Substitutions in an antibody Fv against NADH dehydrogenase subunit 5 of the 1 alpha subcomplex

The target is NADH dehydrogenase [ubiquinone] 1 alpha subcomplex subunit 5.

Target sequence: MAGLLKKTTGLVGLAVCESPHKRLRILYTKILHVVQQMPKSAAYRKYTEQITNEKLSMVKVESDVKKLEDQLQGGQIEEVILQAENELSWQEK

Starting Fv, numbered sequentially along each chain: VH: QVQLVQSGAEVKKPGSSVKVSCKASGYSINNYYLNWVRQAPGQGLEWMGRVLLGYNKIDYAEKFKKRVTITADKSTSTAYMELSSLRSEDTAVYYCARTDGLHGFLDYWGQGTLVTVSS VL: EIVLTQSPDFQSVTPKEKVTITCSANSAVYWMYWYQQKPDQSPKLWVHGTNNLASGVPSRFSGSGSGTDFTLTINSLEAEDAATYYCHHNRRSSQTFGGGTKVEIK

The two are predicted to dock like this:
């Protein structure tokens, strides 16, 4: 039985996410929509669009959260979610 | 704009400690990892550790974990790295650098702090 | 722990010639980052996500690779490209740099 939810992240203020794949798909999709409003020649758009598409592809293919964490290289999946949330907040300003 | 400004050069004796500061501006120090990287004269870059202050997460490189203490002060937006039991081989330039959250690279670097350990 | 091995340690290259720097990991990584460092300066992000040039990096630079083997290429060396180049990966709670490759103008 894969999928037993861990009780804590071990990080103060960072709650366990029950549906990390769903949350990441939403966040990466929003990031893509925001950067696609920028000029195609903008360096930030180019590299953000590429890396975000790569991460989104990993989220869609890898069902195992631990393996997904290893592929994304951002720490626990909740840290990866936080990083995406911070990026989206930065972009929307 | 993001800036990381470090404390000045220090000369220390073997066996003592040094505490290097890194003041951040232009972003919230709580929301991004801040890393410490050193470079001995003529040598390459060596990662020492990092802090994500808003969540009390500190990661140390195995080589340094018994001698390095990383802290930060939210009110002054300043991170600190303290290296204890100094030896001559700890002579190096010490950099702080911020991890970009989405992309994972070190996007902004401090100017570096030379620490010289000599008897 | 991931170990990154850069090759070569040094290159002295005629202007306009091609420069190739390799970075080999002891186990697979998904992305590689590259930094340029000139004497007495902090490193600067140069290539990220394996093949994306940082802002302001000339198009004569390119990055490639996957798995354990990654390459930074300068297709026509210019004087201002003389520097030391470092590969870097960020995996889980640890980070590693390659040993560096110093590029000089012949």

All structures and binding outcomes here are computational predictions, and none has been measured.

The first mutant carries light-chain N52Y, in CDR-L2, where the asparagine rests against Y47 on a target helix. Introduced into this binder, N52Y is a predicted setback for binding. The mutant cannot be placed reliably on the target, so its contacts are unknown. The larger ring may not fit among its present neighbors. The starting design remains the baseline, the best design so far, on which each mutant is built.

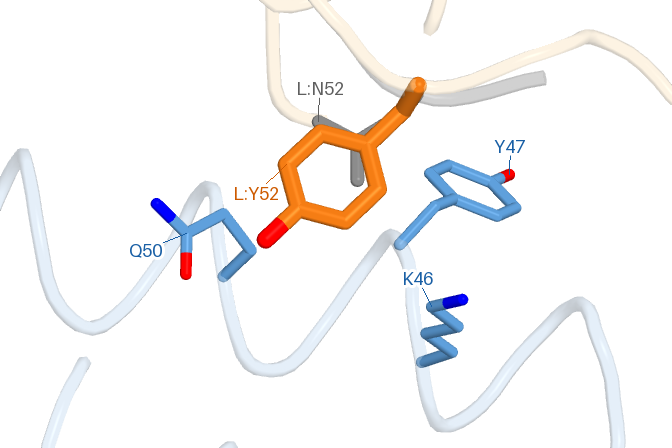
Light-chain N52Y near target K46, Y47 and Q50, with the old side chain gray, the new one orange and target residues blue. These views use one predicted model apiece and draw its polar contacts as dashes; the text goes by what most predictions agree on, which may be fewer bonds.

The next mutant pairs heavy-chain Y55R with light-chain N90V. The tyrosine, in CDR-H2, lies against target G13, L14 and L82, while the asparagine, in CDR-L3, makes a backbone hydrogen bond with target Q73. When both are applied, contact with the target should weaken. No dependable binding geometry emerges, and this mutant alone cannot show which substitution is responsible. Neither is kept.

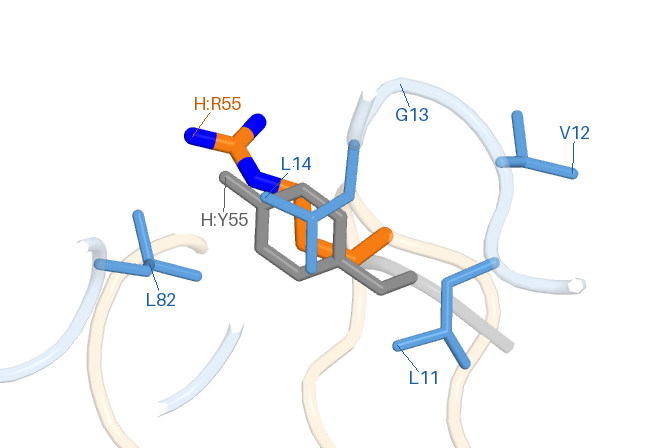
Heavy-chain Y55R with target L11, V12, G13, L14 and L82.

Light-chain V29P alters a CDR-L1 valine that only grazes target Q73. The predicted binding verdict is steady. Proline grazes Q73 too, and light-chain R91 now meets that residue, but light-chain Y30 loses its backbone hydrogen bond to it and light-chain W31 leaves target L72. These shifts may roughly cancel, and the baseline keeps its valine.

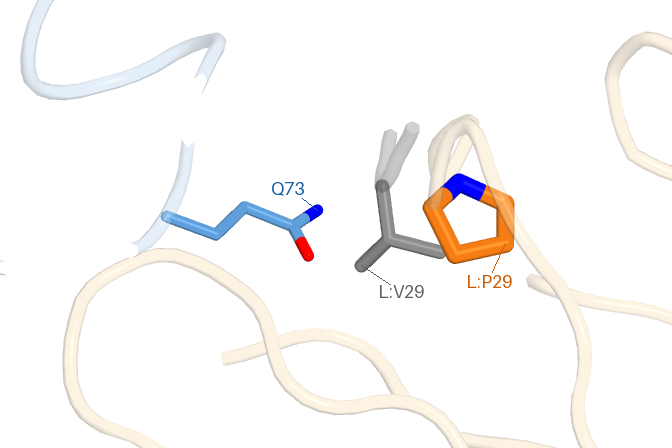
Light-chain V29P beside target Q73.

Light-chain Y30W enlarges the neighboring residue, which sits against target M58, Q71 and Q73 and has a backbone hydrogen bond with Q73. With Y30W, predicted binding comes out weaker than for the baseline. The modelled complex is too uncertain to read, but the site may suit a single ring better than the broader indole. Tyrosine stays.

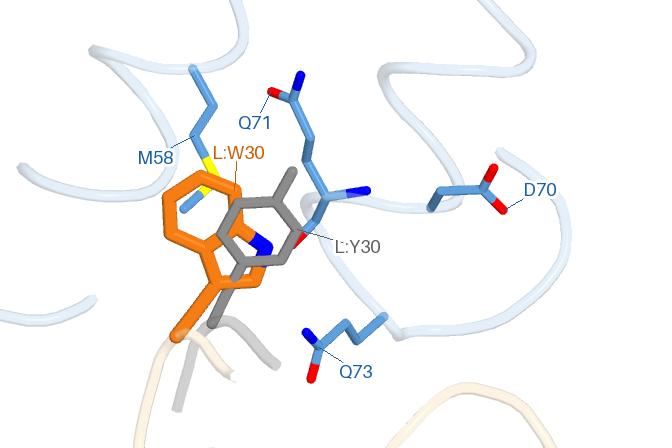
Light-chain Y30W among target M58, D70, Q71 and Q73.

Heavy-chain Y55R now appears alone, replacing the ring that covers target G13, L14 and L82. If the binder takes on Y55R, its engagement with the target will likely be impaired. There is no trustworthy model of the new contacts. A glycine and two leucines form a nonpolar surface, which plausibly favors a flat ring over a flexible, charged side chain. The substitution is dropped, and it could by itself account for the earlier result with light-chain N90V.

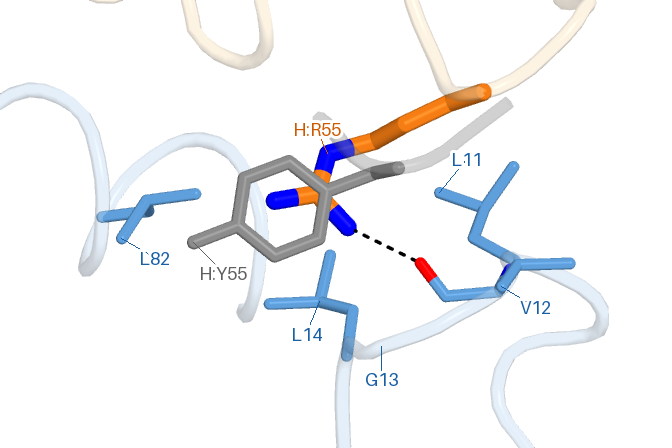
Heavy-chain Y55R alongside target L11, V12, G13, L14 and L82.

Heavy-chain Y33S and light-chain N90S come together. The CDR-H1 tyrosine hydrogen-bonds to target E79, and the asparagine has its backbone bond with target Q73. Predicted affinity after the pair is reduced, and the Fv finds no convincing position on the target. Serine retains a hydroxyl but probably cannot reach as far as E79, although the light-chain change may also contribute. Both are set aside.

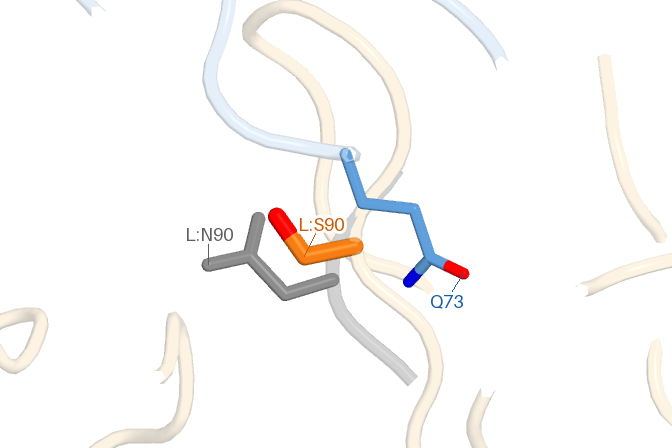
Light-chain N90S next to target Q73.

Another mutant combines heavy-chain G26R, G54K and Y55R. The glycines, in CDR-H1 and CDR-H2, brush target W90 and V12 respectively, and the tyrosine covers the leucine patch. Introduced into this binder, the trio is a predicted setback for binding, with the arrangement of the complex left unresolved. Since Y55R is unfavorable alone, little can be learned about the glycines. The baseline is unchanged.

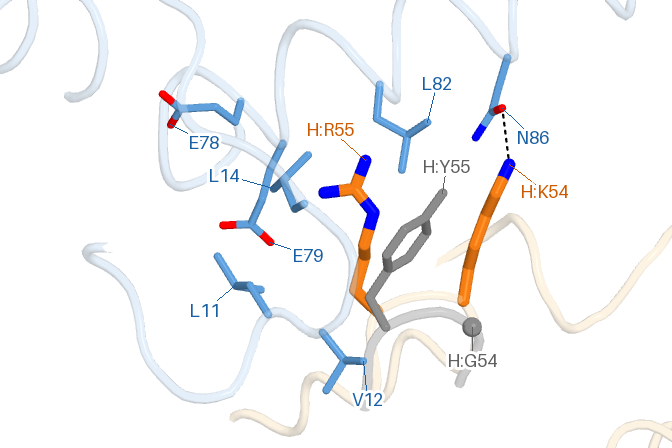
Heavy-chain Y55R and G54K with target L11, V12, L14, E78, E79, L82 and N86.

Heavy-chain N31S and G101S are combined with light-chain N51Q. In the heavy chain, N31 of CDR-H1 has a backbone hydrogen bond with target N86, and G101 of CDR-H3 skims target Q83. Light-chain N51, in CDR-L2, hydrogen-bonds to target Q50. When these substitutions are applied, contact with the target should weaken. No reliable contacts are available to explain why. Even modest changes can alter a loop's shape or a hydrogen bond's reach, and none of these is retained.

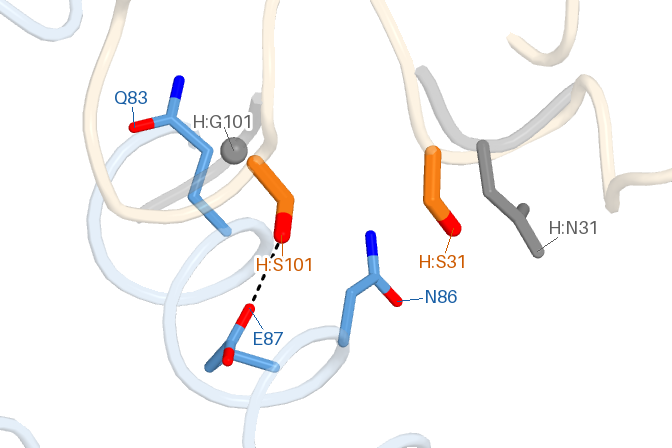
Heavy-chain G101S and N31S near target Q83, N86 and E87.

Heavy-chain Y55E puts an acid in place of the ring on target G13, L14 and L82. The predicted binding verdict is worsened, and the binding geometry is again uncertain. Both charges now fare poorly here, which suggests that nonpolar coverage matters more than the sign of the charge. The baseline keeps Y55.

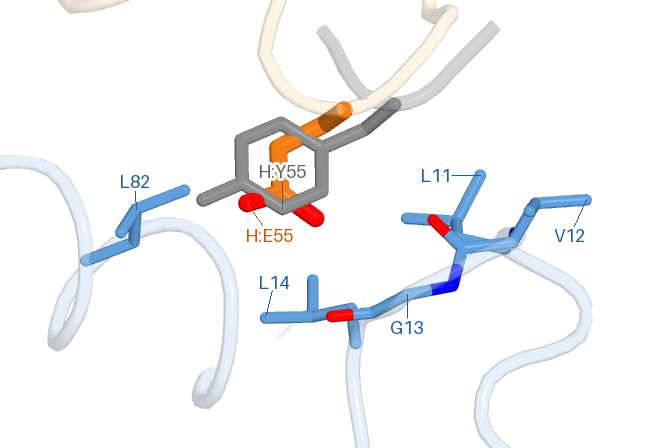
Heavy-chain Y55E facing target L11, V12, G13, L14 and L82.

Light-chain S55E and R92H form the next mutant. The CDR-L2 serine has no consistent target contact, while the CDR-L3 arginine makes a salt bridge with target D70. With this pair, predicted binding comes out stronger than for the baseline. The new glutamate just reaches target A43. The histidine gives up the salt bridge, settles against the target loop at G74 and G75, and hydrogen-bonds to the G74 backbone and to E79. Elsewhere in the light chain, Y30 loses its backbone bond to target Q73, W31 its contact with Q73, and N51 its bond to target Q50. Glycines leave their backbone accessible, which may suit a compact polar ring, but neither substitution is tested alone. Both enter the new baseline.

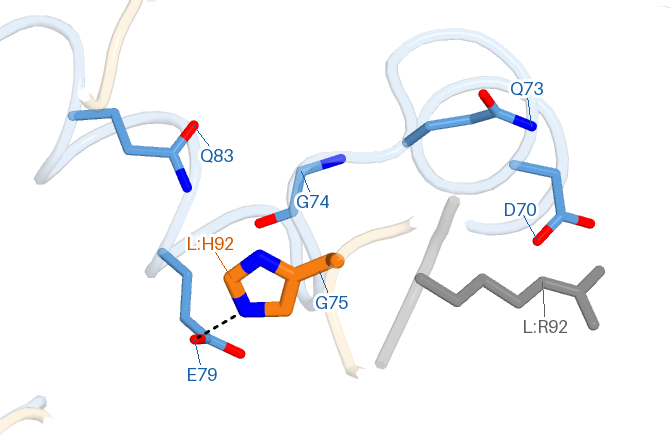
Light-chain R92H with target D70, Q73, G74, G75, E79 and Q83.

Heavy-chain H103W is paired with light-chain L53P. The CDR-H3 histidine leans on target Y47 and hydrogen-bonds to T48, whereas the CDR-L2 leucine makes no lasting target contact. If the binder takes on both, its engagement will likely be severely impaired. Tryptophan contacts target Y47, Q50 and I51 and bonds to the Y47 backbone, but the T48 bond is gone, as is the one from light-chain H92 to target E79. The proline makes no stable contact either. The lost bonds may outweigh the added surface, or proline may distort its loop. Neither is kept.

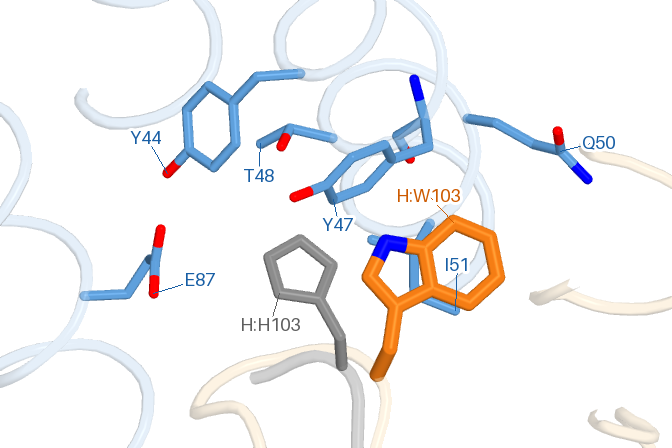
Heavy-chain H103W among target Y44, Y47, T48, Q50, I51 and E87.

Heavy-chain Y55R and H103D are joined by light-chain W31Y. The old heavy-chain residues meet the target's leucine patch and its Y47 and T48, respectively, and the CDR-L1 tryptophan lies on target I51 and M58. Predicted affinity after these substitutions is sharply reduced, with no credible model of the complex. Two rings become charged groups and another shrinks, probably stripping away hydrophobic contact, though the blame cannot be divided. The baseline stands.

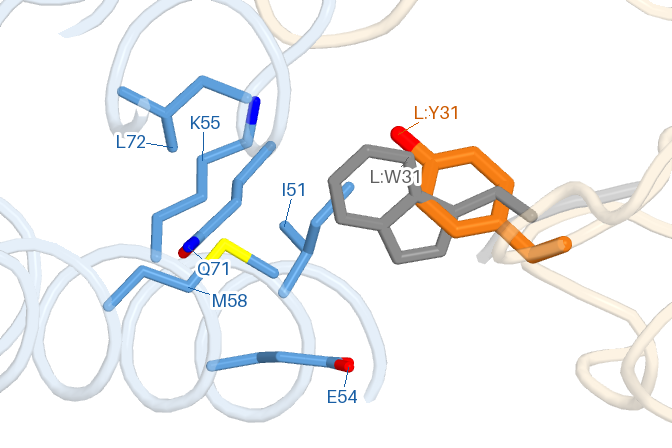
Light-chain W31Y, laid onto the earlier design's pose, with target I51, E54, K55, M58, Q71 and L72.

Heavy-chain D100H comes next, together with light-chain W31Y. The CDR-H3 aspartate sits close to the like charge of target E87, and the tryptophan covers target I51 and M58. Introduced into this binder, the pair is a large predicted setback for binding, and its contacts cannot be established. Removing a repulsion would ordinarily help, so suspicion falls on the smaller ring at light-chain position 31, although W31Y is not isolated. The pair is discarded.

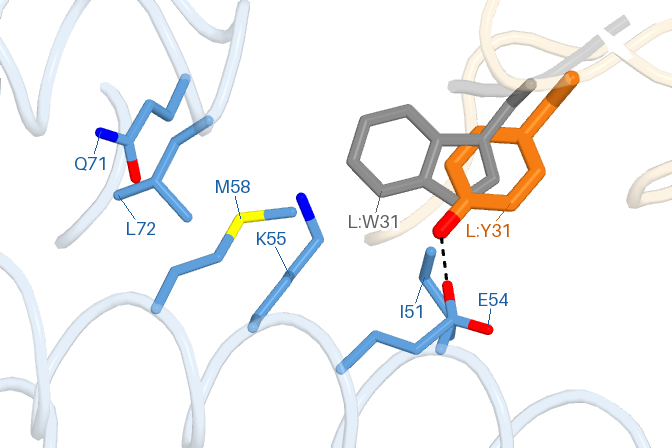
Light-chain W31Y near target I51, E54, K55, M58, Q71 and L72.

Heavy-chain Y55N and G101D replace the ring on target G13, L14 and L82 and the glycine that skims target Q83. When both are applied, contact with the target should weaken greatly. The placement of the Fv is unclear. Asparagine probably covers the leucines poorly, and an added acid beside heavy-chain D100 could increase repulsion from target E87. Neither carries forward.

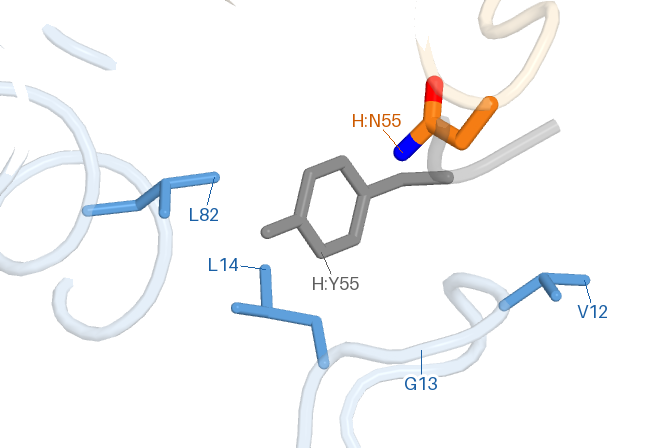
Heavy-chain Y55N with target V12, G13, L14 and L82.

Heavy-chain N31G is combined with light-chain H48S and N52Y. Heavy-chain N31 has its backbone bond with target N86. Light-chain H48, a framework residue, and N52 both touch target Y47, and in this baseline N52 also hydrogen-bonds to target Q50. The predicted binding verdict is improved. Glycine preserves the N86 bond, serine still touches Y47, and the new tyrosine spreads over target K46, Y47 and Q50 without the hydrogen bond. Heavy-chain Y27 and Y32 gain contact with target W90 and N86, respectively. Light-chain H92 exchanges its bonds to target G74 and E79 for a backbone-to-backbone bond with Q73.

N52Y was unfavorable alone in the starting design, so its effect appears to depend on context. The smaller serine may make room for the ring, but the heavy-chain glycine or the earlier substitutions could also matter. All three join the baseline.

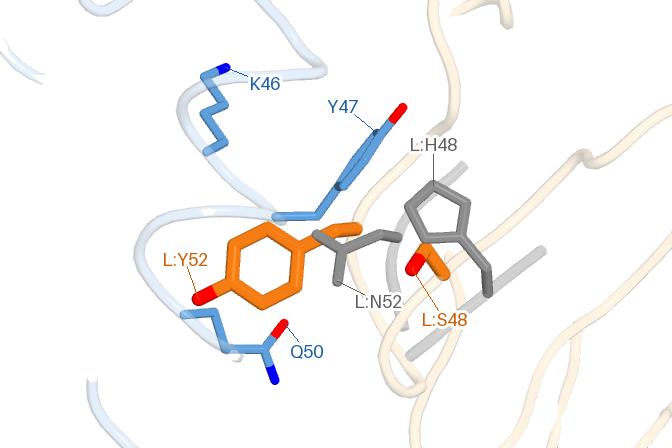
Light-chain N52Y and H48S beside target K46, Y47 and Q50.

Heavy-chain D100H now appears alone, replacing the acid near target E87. With D100H, predicted binding comes out stronger than for the baseline. The histidine lies against target Y44 and E87 and hydrogen-bonds to Y44. Heavy-chain L102 also gains contact with target Y28, and light-chain W31 with target K55. The likely reason is that a repulsion gives way to a ring that both fills space and forms a hydrogen bond. This adds to the suspicion of light-chain W31Y in the earlier pairing, although that baseline was different. D100H is kept.

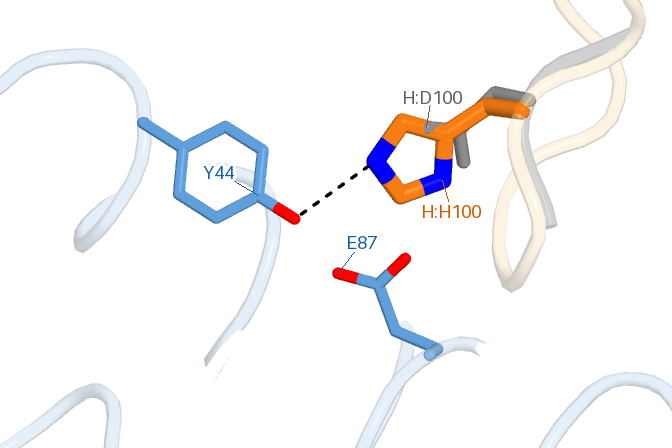
Heavy-chain D100H with target Y44 and E87.

The best design overall carries heavy-chain N31G and D100H with light-chain H48S, N52Y, S55E and R92H. It is predicted to bind far better than the starting design, and its interface is modelled with moderate confidence.

Final sequence: VH: QVQLVQSGAEVKKPGSSVKVSCKASGYSINGYYLNWVRQAPGQGLEWMGRVLLGYNKIDYAEKFKKRVTITADKSTSTAYMELSSLRSEDTAVYYCARTHGLHGFLDYWGQGTLVTVSS VL: EIVLTQSPDFQSVTPKEKVTITCSANSAVYWMYWYQQKPDQSPKLWVSGTNYLAEGVPSRFSGSGSGTDFTLTINSLEAEDAATYYCHHNRHSSQTFGGGTKVEIK

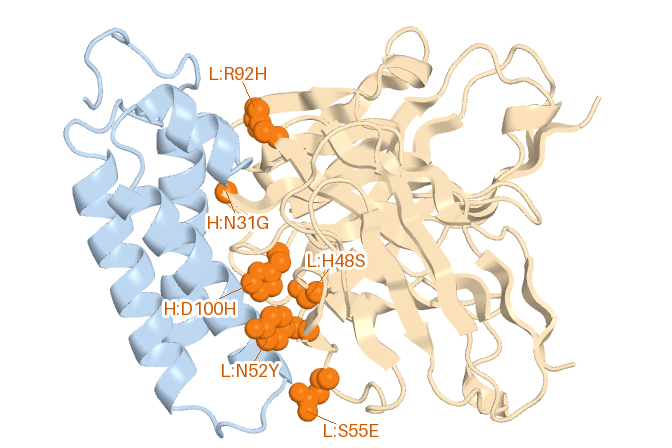
The whole final complex, with the target pale blue, the binder pale orange and side chains that differ from the start as orange spheres.

Against this target, the predictions favor broad hydrophobic coverage supported by hydrogen bonds. They favor tyrosine at heavy-chain 55, over target G13, L14 and L82, and at light-chain 30, against target M58 and Q71. Light-chain W31 and heavy-chain L102 supply nonpolar bulk around target I51, while heavy-chain H103 and Y33 have the reach to bond with target T48 and E79. Near target Y44 and E87, heavy-chain 100 does better as histidine than as an acid. With support only from combined substitutions, the predictions also favor histidine at light-chain 92 against the target's glycine loop, and tyrosine at light-chain 52 with a small residue at 48 around target Y47. They argue against charge at heavy-chain 55 and a larger ring at light-chain 30, and, less certainly, against shrinking light-chain W31 or replacing heavy-chain Y33 or H103.